The target is a peptidase inhibitor family I36 protein from Propionibacteriales.

Target sequence: MRAITKIAGGLAATAAWAFAGATMASADNGDGLLSCNSGEICFAEHSGGGGGQRHFYYGSGNHANEGNFSSGTPFYHNASSIKNRDTVSAVCVTESGDWVNDSWQFPARSTTWSDFAYDLNDENASHARRSC

Starting minibinder sequence: MSERERLFREFRREMEEYRRRGLDPWAGADEFALRAMEKPPNYSFAFRWDRKRGRMEMQIEREPDR

All structures, and all judgments of whether a mutation strengthens, weakens or preserves binding, are computed rather than measured.

## Candidate 1

Mutant: W26→H with S44→Y; predicted classification: strongly affinity-reducing relative to the starting design, which serves as the template. In the template, binder W26 in helix 2 lies against target Q105 and C132 and has a backbone hydrogen bond to Q105. Binder S44 in strand 1 touches target T112 and S114 and hydrogen-bonds to the W113 backbone. The mutant cannot be placed reliably on the target, and neither mutation can be blamed individually.

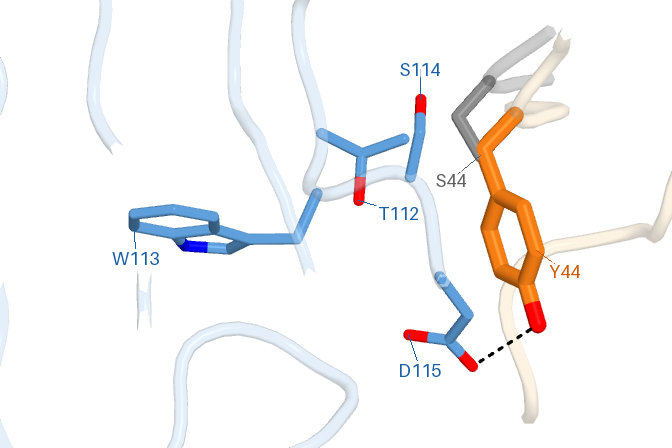
S44→Y beside target T112, W113, S114 and D115, with the old side chain gray, the new one orange and target residues blue. These views use one predicted model apiece and draw its polar contacts as dashes; the text follows the consensus of the predictions, so the two can differ.

## Candidate 2

R66→L: essentially no change in predicted binding. The binder's last residue lies in a loop and makes no lasting target contact as either arginine or leucine, which probably explains why its charge matters little. The template keeps R66.

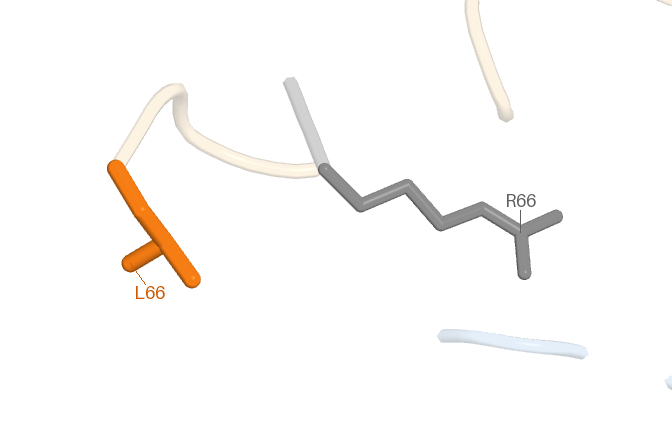
R66→L, with the old binder overlaid on the new pose and no target residue near enough to draw.

## Candidate 3

The computed verdict on W26→M with D30→N is greatly reduced binding. Both sit in helix 2, where binder D30 only grazes target A90, Q105, P107 and A108. Losing the aromatic ring beside target Q105 and C132 may be costly, but so may losing the aspartate's charge. No dependable binding geometry emerges, and both mutations are dropped.

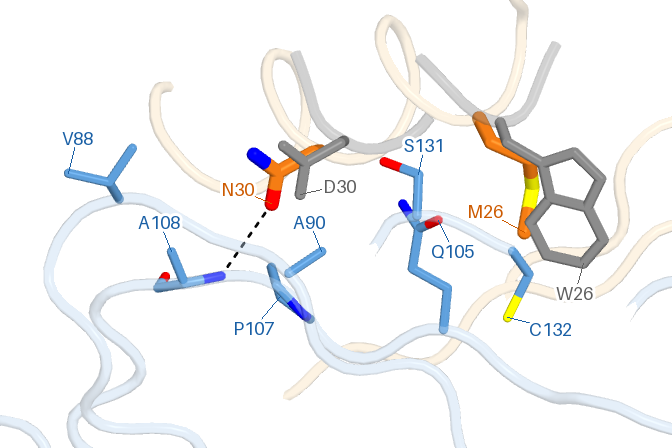
W26→M and D30→N near target A90, Q105, P107, A108 and C132.

## Candidate 4

Mutant: M37→E; predicted classification: strongly affinity-reducing. Binder M37 in helix 2 rests against target P107. A negative charge may be poorly tolerated beside this nonpolar ring and the nearby backbone carbonyls, although the mutant's placement is too uncertain to confirm it. The template stands.

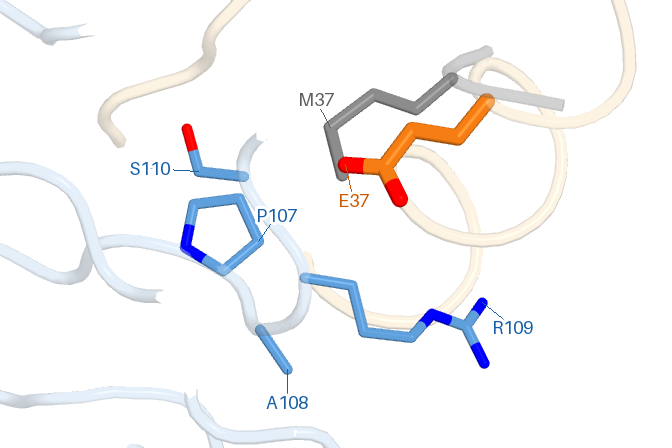
M37→E beside target P107, A108, R109 and S110.

## Candidate 5

W26→Y with R66→L: no appreciable change in modelled binding. Binder Y26 preserves the backbone hydrogen bond to target Q105 and the packing against Q105 and C132, while binder L66 again has no stable partner. Since R66→L is about neutral alone, tyrosine appears to be an adequate aromatic substitute for tryptophan. Neither mutation is adopted.

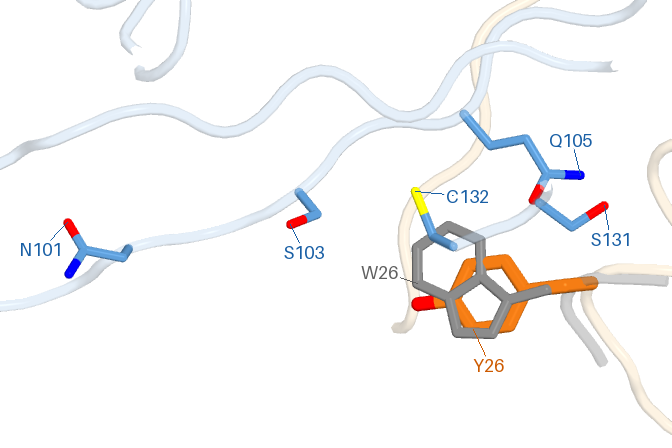
W26→Y among target N101, S103, Q105, S131 and C132.

## Candidate 6

The predicted verdict on F47→H is reduced binding. Binder F47 in strand 1 pairs backbone to backbone with target Q105 and lays its side chain against P107. Histidine retains the hydrogen bond but loses the proline contact, suggesting that a smaller, more polar ring covers this surface less well. The template keeps F47.

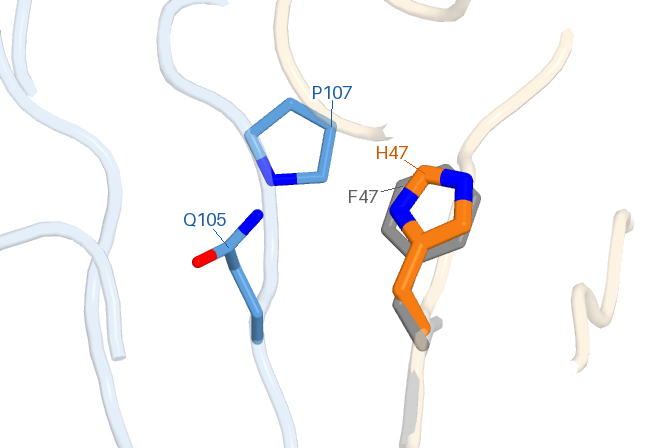
F47→H beside target Q105 and P107.

## Candidate 7

W49→T is classified as strongly affinity-reducing in the prediction. Neither residue at this strand 1 position holds a steady target contact, yet binder Q59 in strand 2 loses its packing against target W104. Direct contacts do not explain so large an effect; the tryptophan may instead support the binder's own fold. The mutation is discarded.

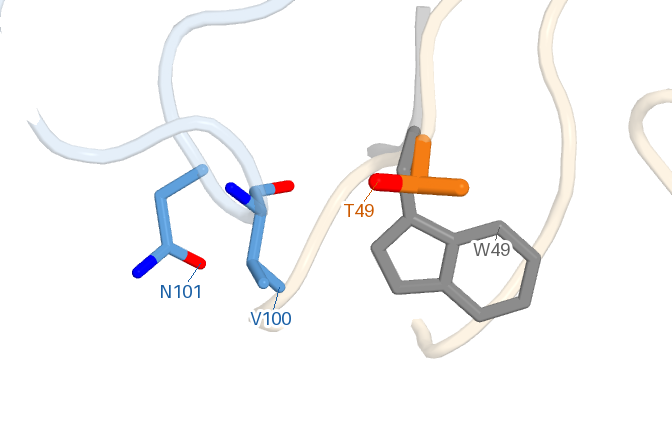
W49→T near target V100 and N101.

## Candidate 8

W49→S: a worse predicted binder. Serine likewise has no persistent target contact, and binder Q59 again parts from target W104. The penalty is smaller than with threonine, for reasons the contacts do not reveal, but both results fit a structural role for the bulky ring. W49 stays.

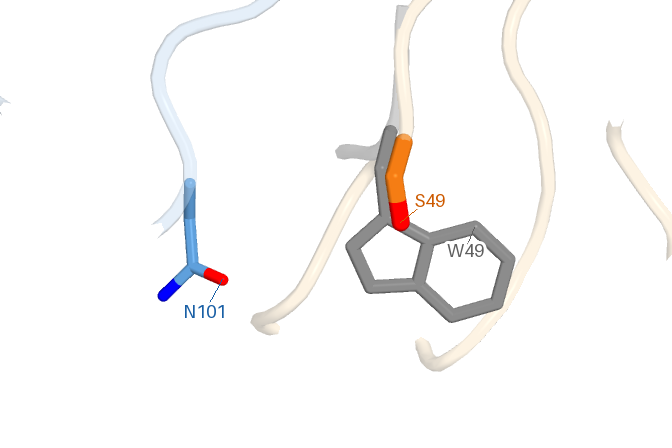
W49→S near target N101.

## Candidate 9

The modelled verdict on S44→E is greatly reduced binding. The binder's serine sits close against target T112, W113 and S114, whereas the glutamate mutant finds no convincing fit. The longer side chain probably lacks room, and its charge may also repel nearby target D115. The template is unchanged.

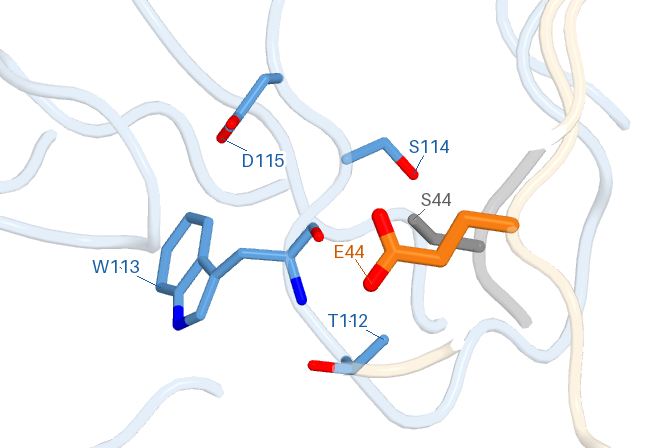
S44→E beside target T112, W113, S114 and D115.

## Candidate 10

Mutant: S44→G; predicted classification: affinity-enhancing. Glycine gives up the serine's hydrogen bond to target W113 and only brushes T112, W113 and S114, but binder F47 gains packing against target Q105. Removing the side chain may let strand 1 settle more comfortably, a reading consistent with the poor results for the glutamate and tyrosine-containing mutants. S44→G enters the template.

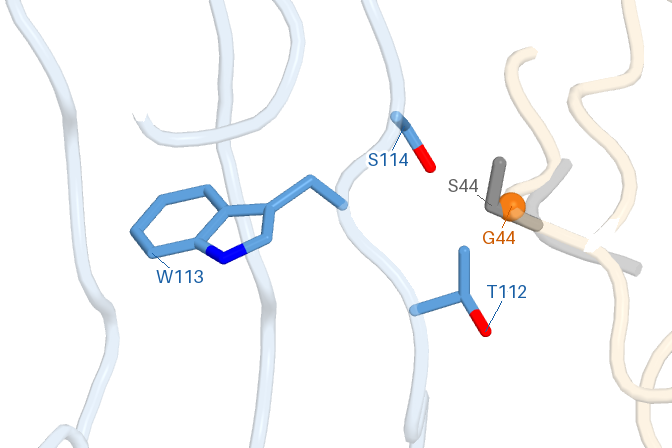
S44→G beside target T112, W113 and S114.

## Candidate 11

A33→L with F45→Y: a much worse binder by prediction. Binder A33 in helix 2 and F45 in strand 1 both touch target P107, and F45 also forms a backbone hydrogen bond to target S114. Both mutations add bulk around the same proline, so crowding is plausible. The complex is not reliably modelled, however, and their effects cannot be separated. Neither is kept.

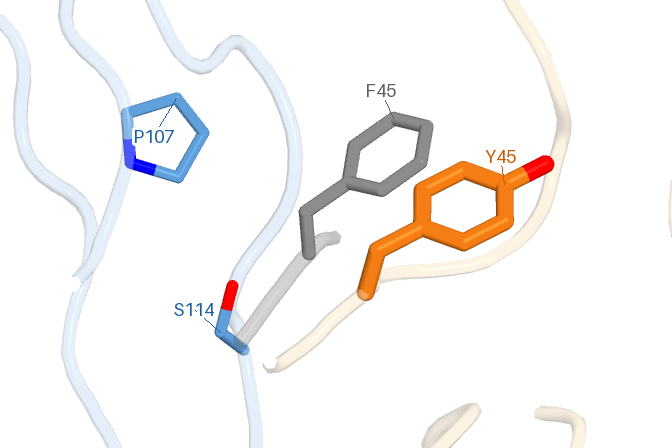
F45→Y near target P107 and S114, with the mutant overlaid on the template's pose.

## Candidate 12

The computed verdict on M37→Q with A46→G is improved binding. Binder Q37 trades methionine's contact with target P107 for a hydrogen bond to the A108 backbone. Unlike glutamate, glutamine is neutral and can donate such a bond, which may explain their different results.

In strand 1, binder A46 rests on target W104 and F106, whereas its replacement only skims Q105 and F106. Elsewhere, binder E61 gains contact with target A117 and sheds its like-charge approach to D115, while binder R62 reaches target G48 and D115. The gain cannot be assigned to either mutation alone, and both join G44 in the template.

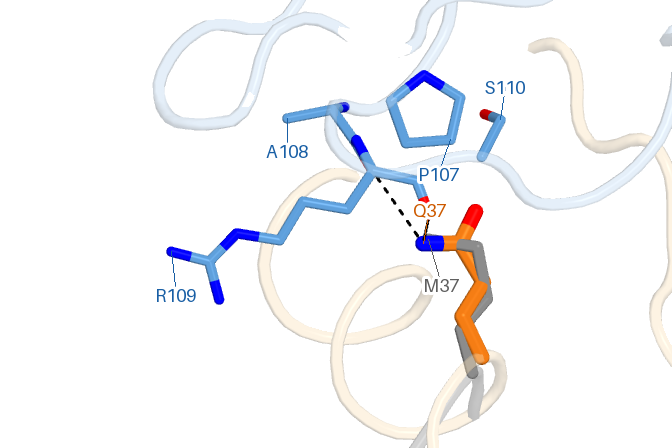
M37→Q beside target P107, A108, R109 and S110.

## Candidate 13

Mutant: A33→R; predicted classification: strongly affinity-reducing. The binder's alanine sits directly against target P107, and arginine leaves no trustworthy arrangement of the complex. Together with the leucine-containing candidate, this suggests a space too tight for a large side chain. The template keeps A33.

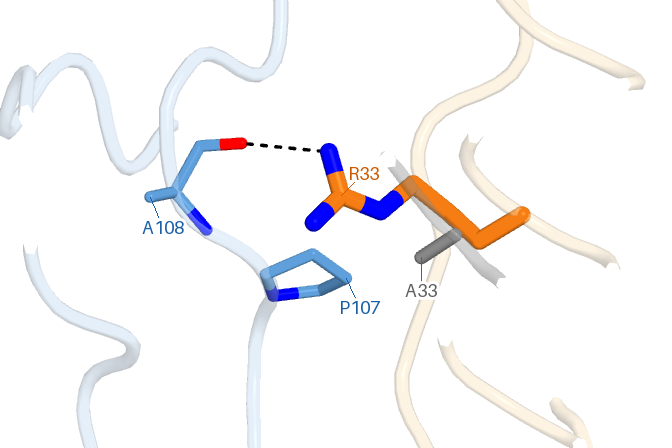
A33→R beside target P107 and A108.

## Candidate 14

D30→I with F47→I: expected to be a much worse binder. In the current template, binder D30 hydrogen-bonds to target Q105 and S131, while binder F47 pairs with the target Q105 backbone and covers Q105 and P107. Isoleucine offers neither a polar side chain nor a flat ring, so either mutation could be responsible. The mutant's position on the target is unresolved, and both are dropped.

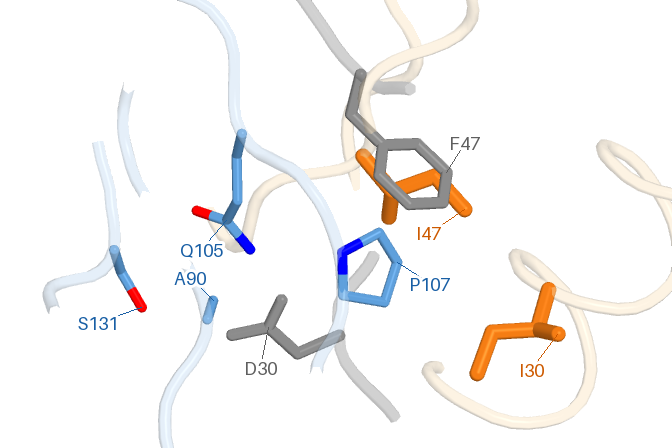
F47→I and D30→I near target A90, Q105, P107 and S131.

## Candidate 15

The predicted verdict on D30→M with N42→R is greatly reduced binding. Binder M30 replaces hydrogen bonds to target Q105 and S131 with packing against Q105 and P107. In the binder's loop, R42 keeps the asparagine's hydrogen bond to target T111.

Other contacts shift: binder W26 loses its backbone bond to target Q105, and binder L34 and F47 lose packing against target A108 and Q105, respectively. Binder E57 and E63 gain contacts with target W104 and T112, but binder E61 again nears the like charge of target D115. The interface seems to be unfavorably rearranged, though neither mutation is isolated as the cause. The template stands.

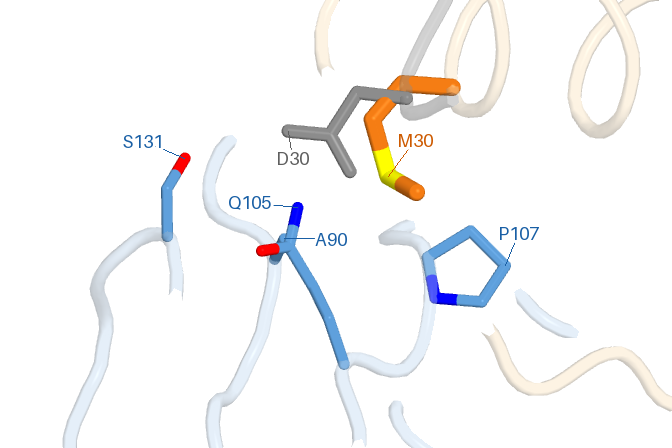
D30→M near target A90, Q105, P107 and S131.

## Candidate 16

Mutant: Q59→K with E61→T; predicted classification: affinity-enhancing. Both lie in strand 2. Binder Q59 touches only target W104, whereas lysine extends across W104, D115, F116 and A117. Binder E61 lies against target D115 and A117, whereas threonine contacts S114 and D115 and hydrogen-bonds to the D115 backbone.

Adding a positive charge and removing a negative one plausibly suits this aspartate, although the separate contributions are unknown. Binder E63 also gains contact with target T112, while binder F47 leaves target P107 and binder R62 leaves target G48 and D115. Both mutations are adopted.

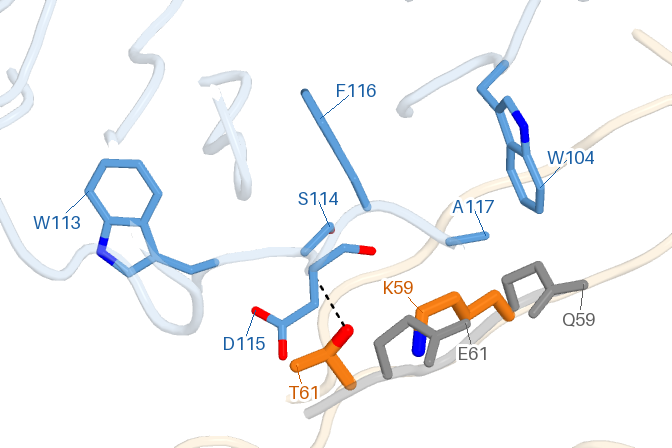
E61→T and Q59→K beside target W104, S114, D115, F116 and A117, with the old binder overlaid on the new pose.

## Final design

The best design is candidate 16, which carries M37→Q, S44→G, A46→G, Q59→K and E61→T. It is predicted to bind far better than the starting design, with a confidently modelled interface.

Final sequence: MSERERLFREFRREMEEYRRRGLDPWAGADEFALRAQEKPPNYGFGFRWDRKRGRMEMKITREPDR

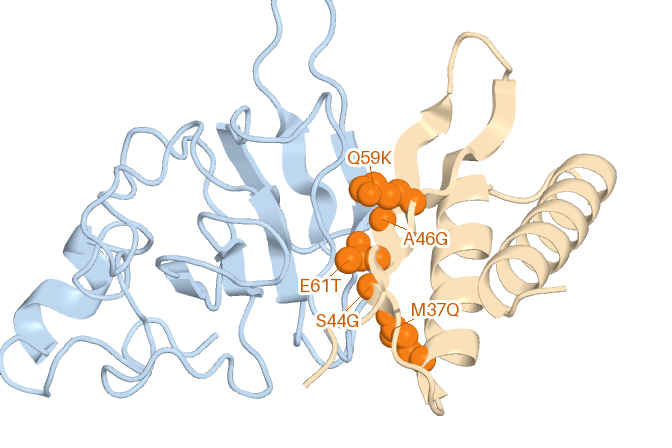
The whole final complex, with the target pale blue, the binder pale orange and side chains that differ from the start shown as orange spheres.

## What the predictions favor

The predictions favor a binder strand anchored by backbone hydrogen bonds, from F47 to target Q105 and from F45 to target S114. Phenylalanine is the best-supported choice at both positions. Glycine is preferred at binder position 44 and, in combination with Q37, works at 46. Binder R48 lies against target W104 and forms salt bridges with D102 and D119, although no substitute is tested.

In helix 2, the favored pattern is tryptophan or tyrosine at 26 against target Q105 and C132, a small alanine at 33 against target P107, and leucine at 34 against target A108. Neutral glutamine at 37 bonds to the target backbone at A108 and R109. In strand 2, K59 and T61 together suit the surface around target D115, while binder N42 and E63 engage the target loop at T111 and T112.

The predictions disfavor bulky side chains at binder positions 33 and 44, glutamate at 37 and histidine at 47. Binder D30 is best retained, although its replacements fare poorly only in the company of other mutations and are never tested alone. Small polar substitutes for binder W49 are also disfavored, even though that residue has no steady contact with the target.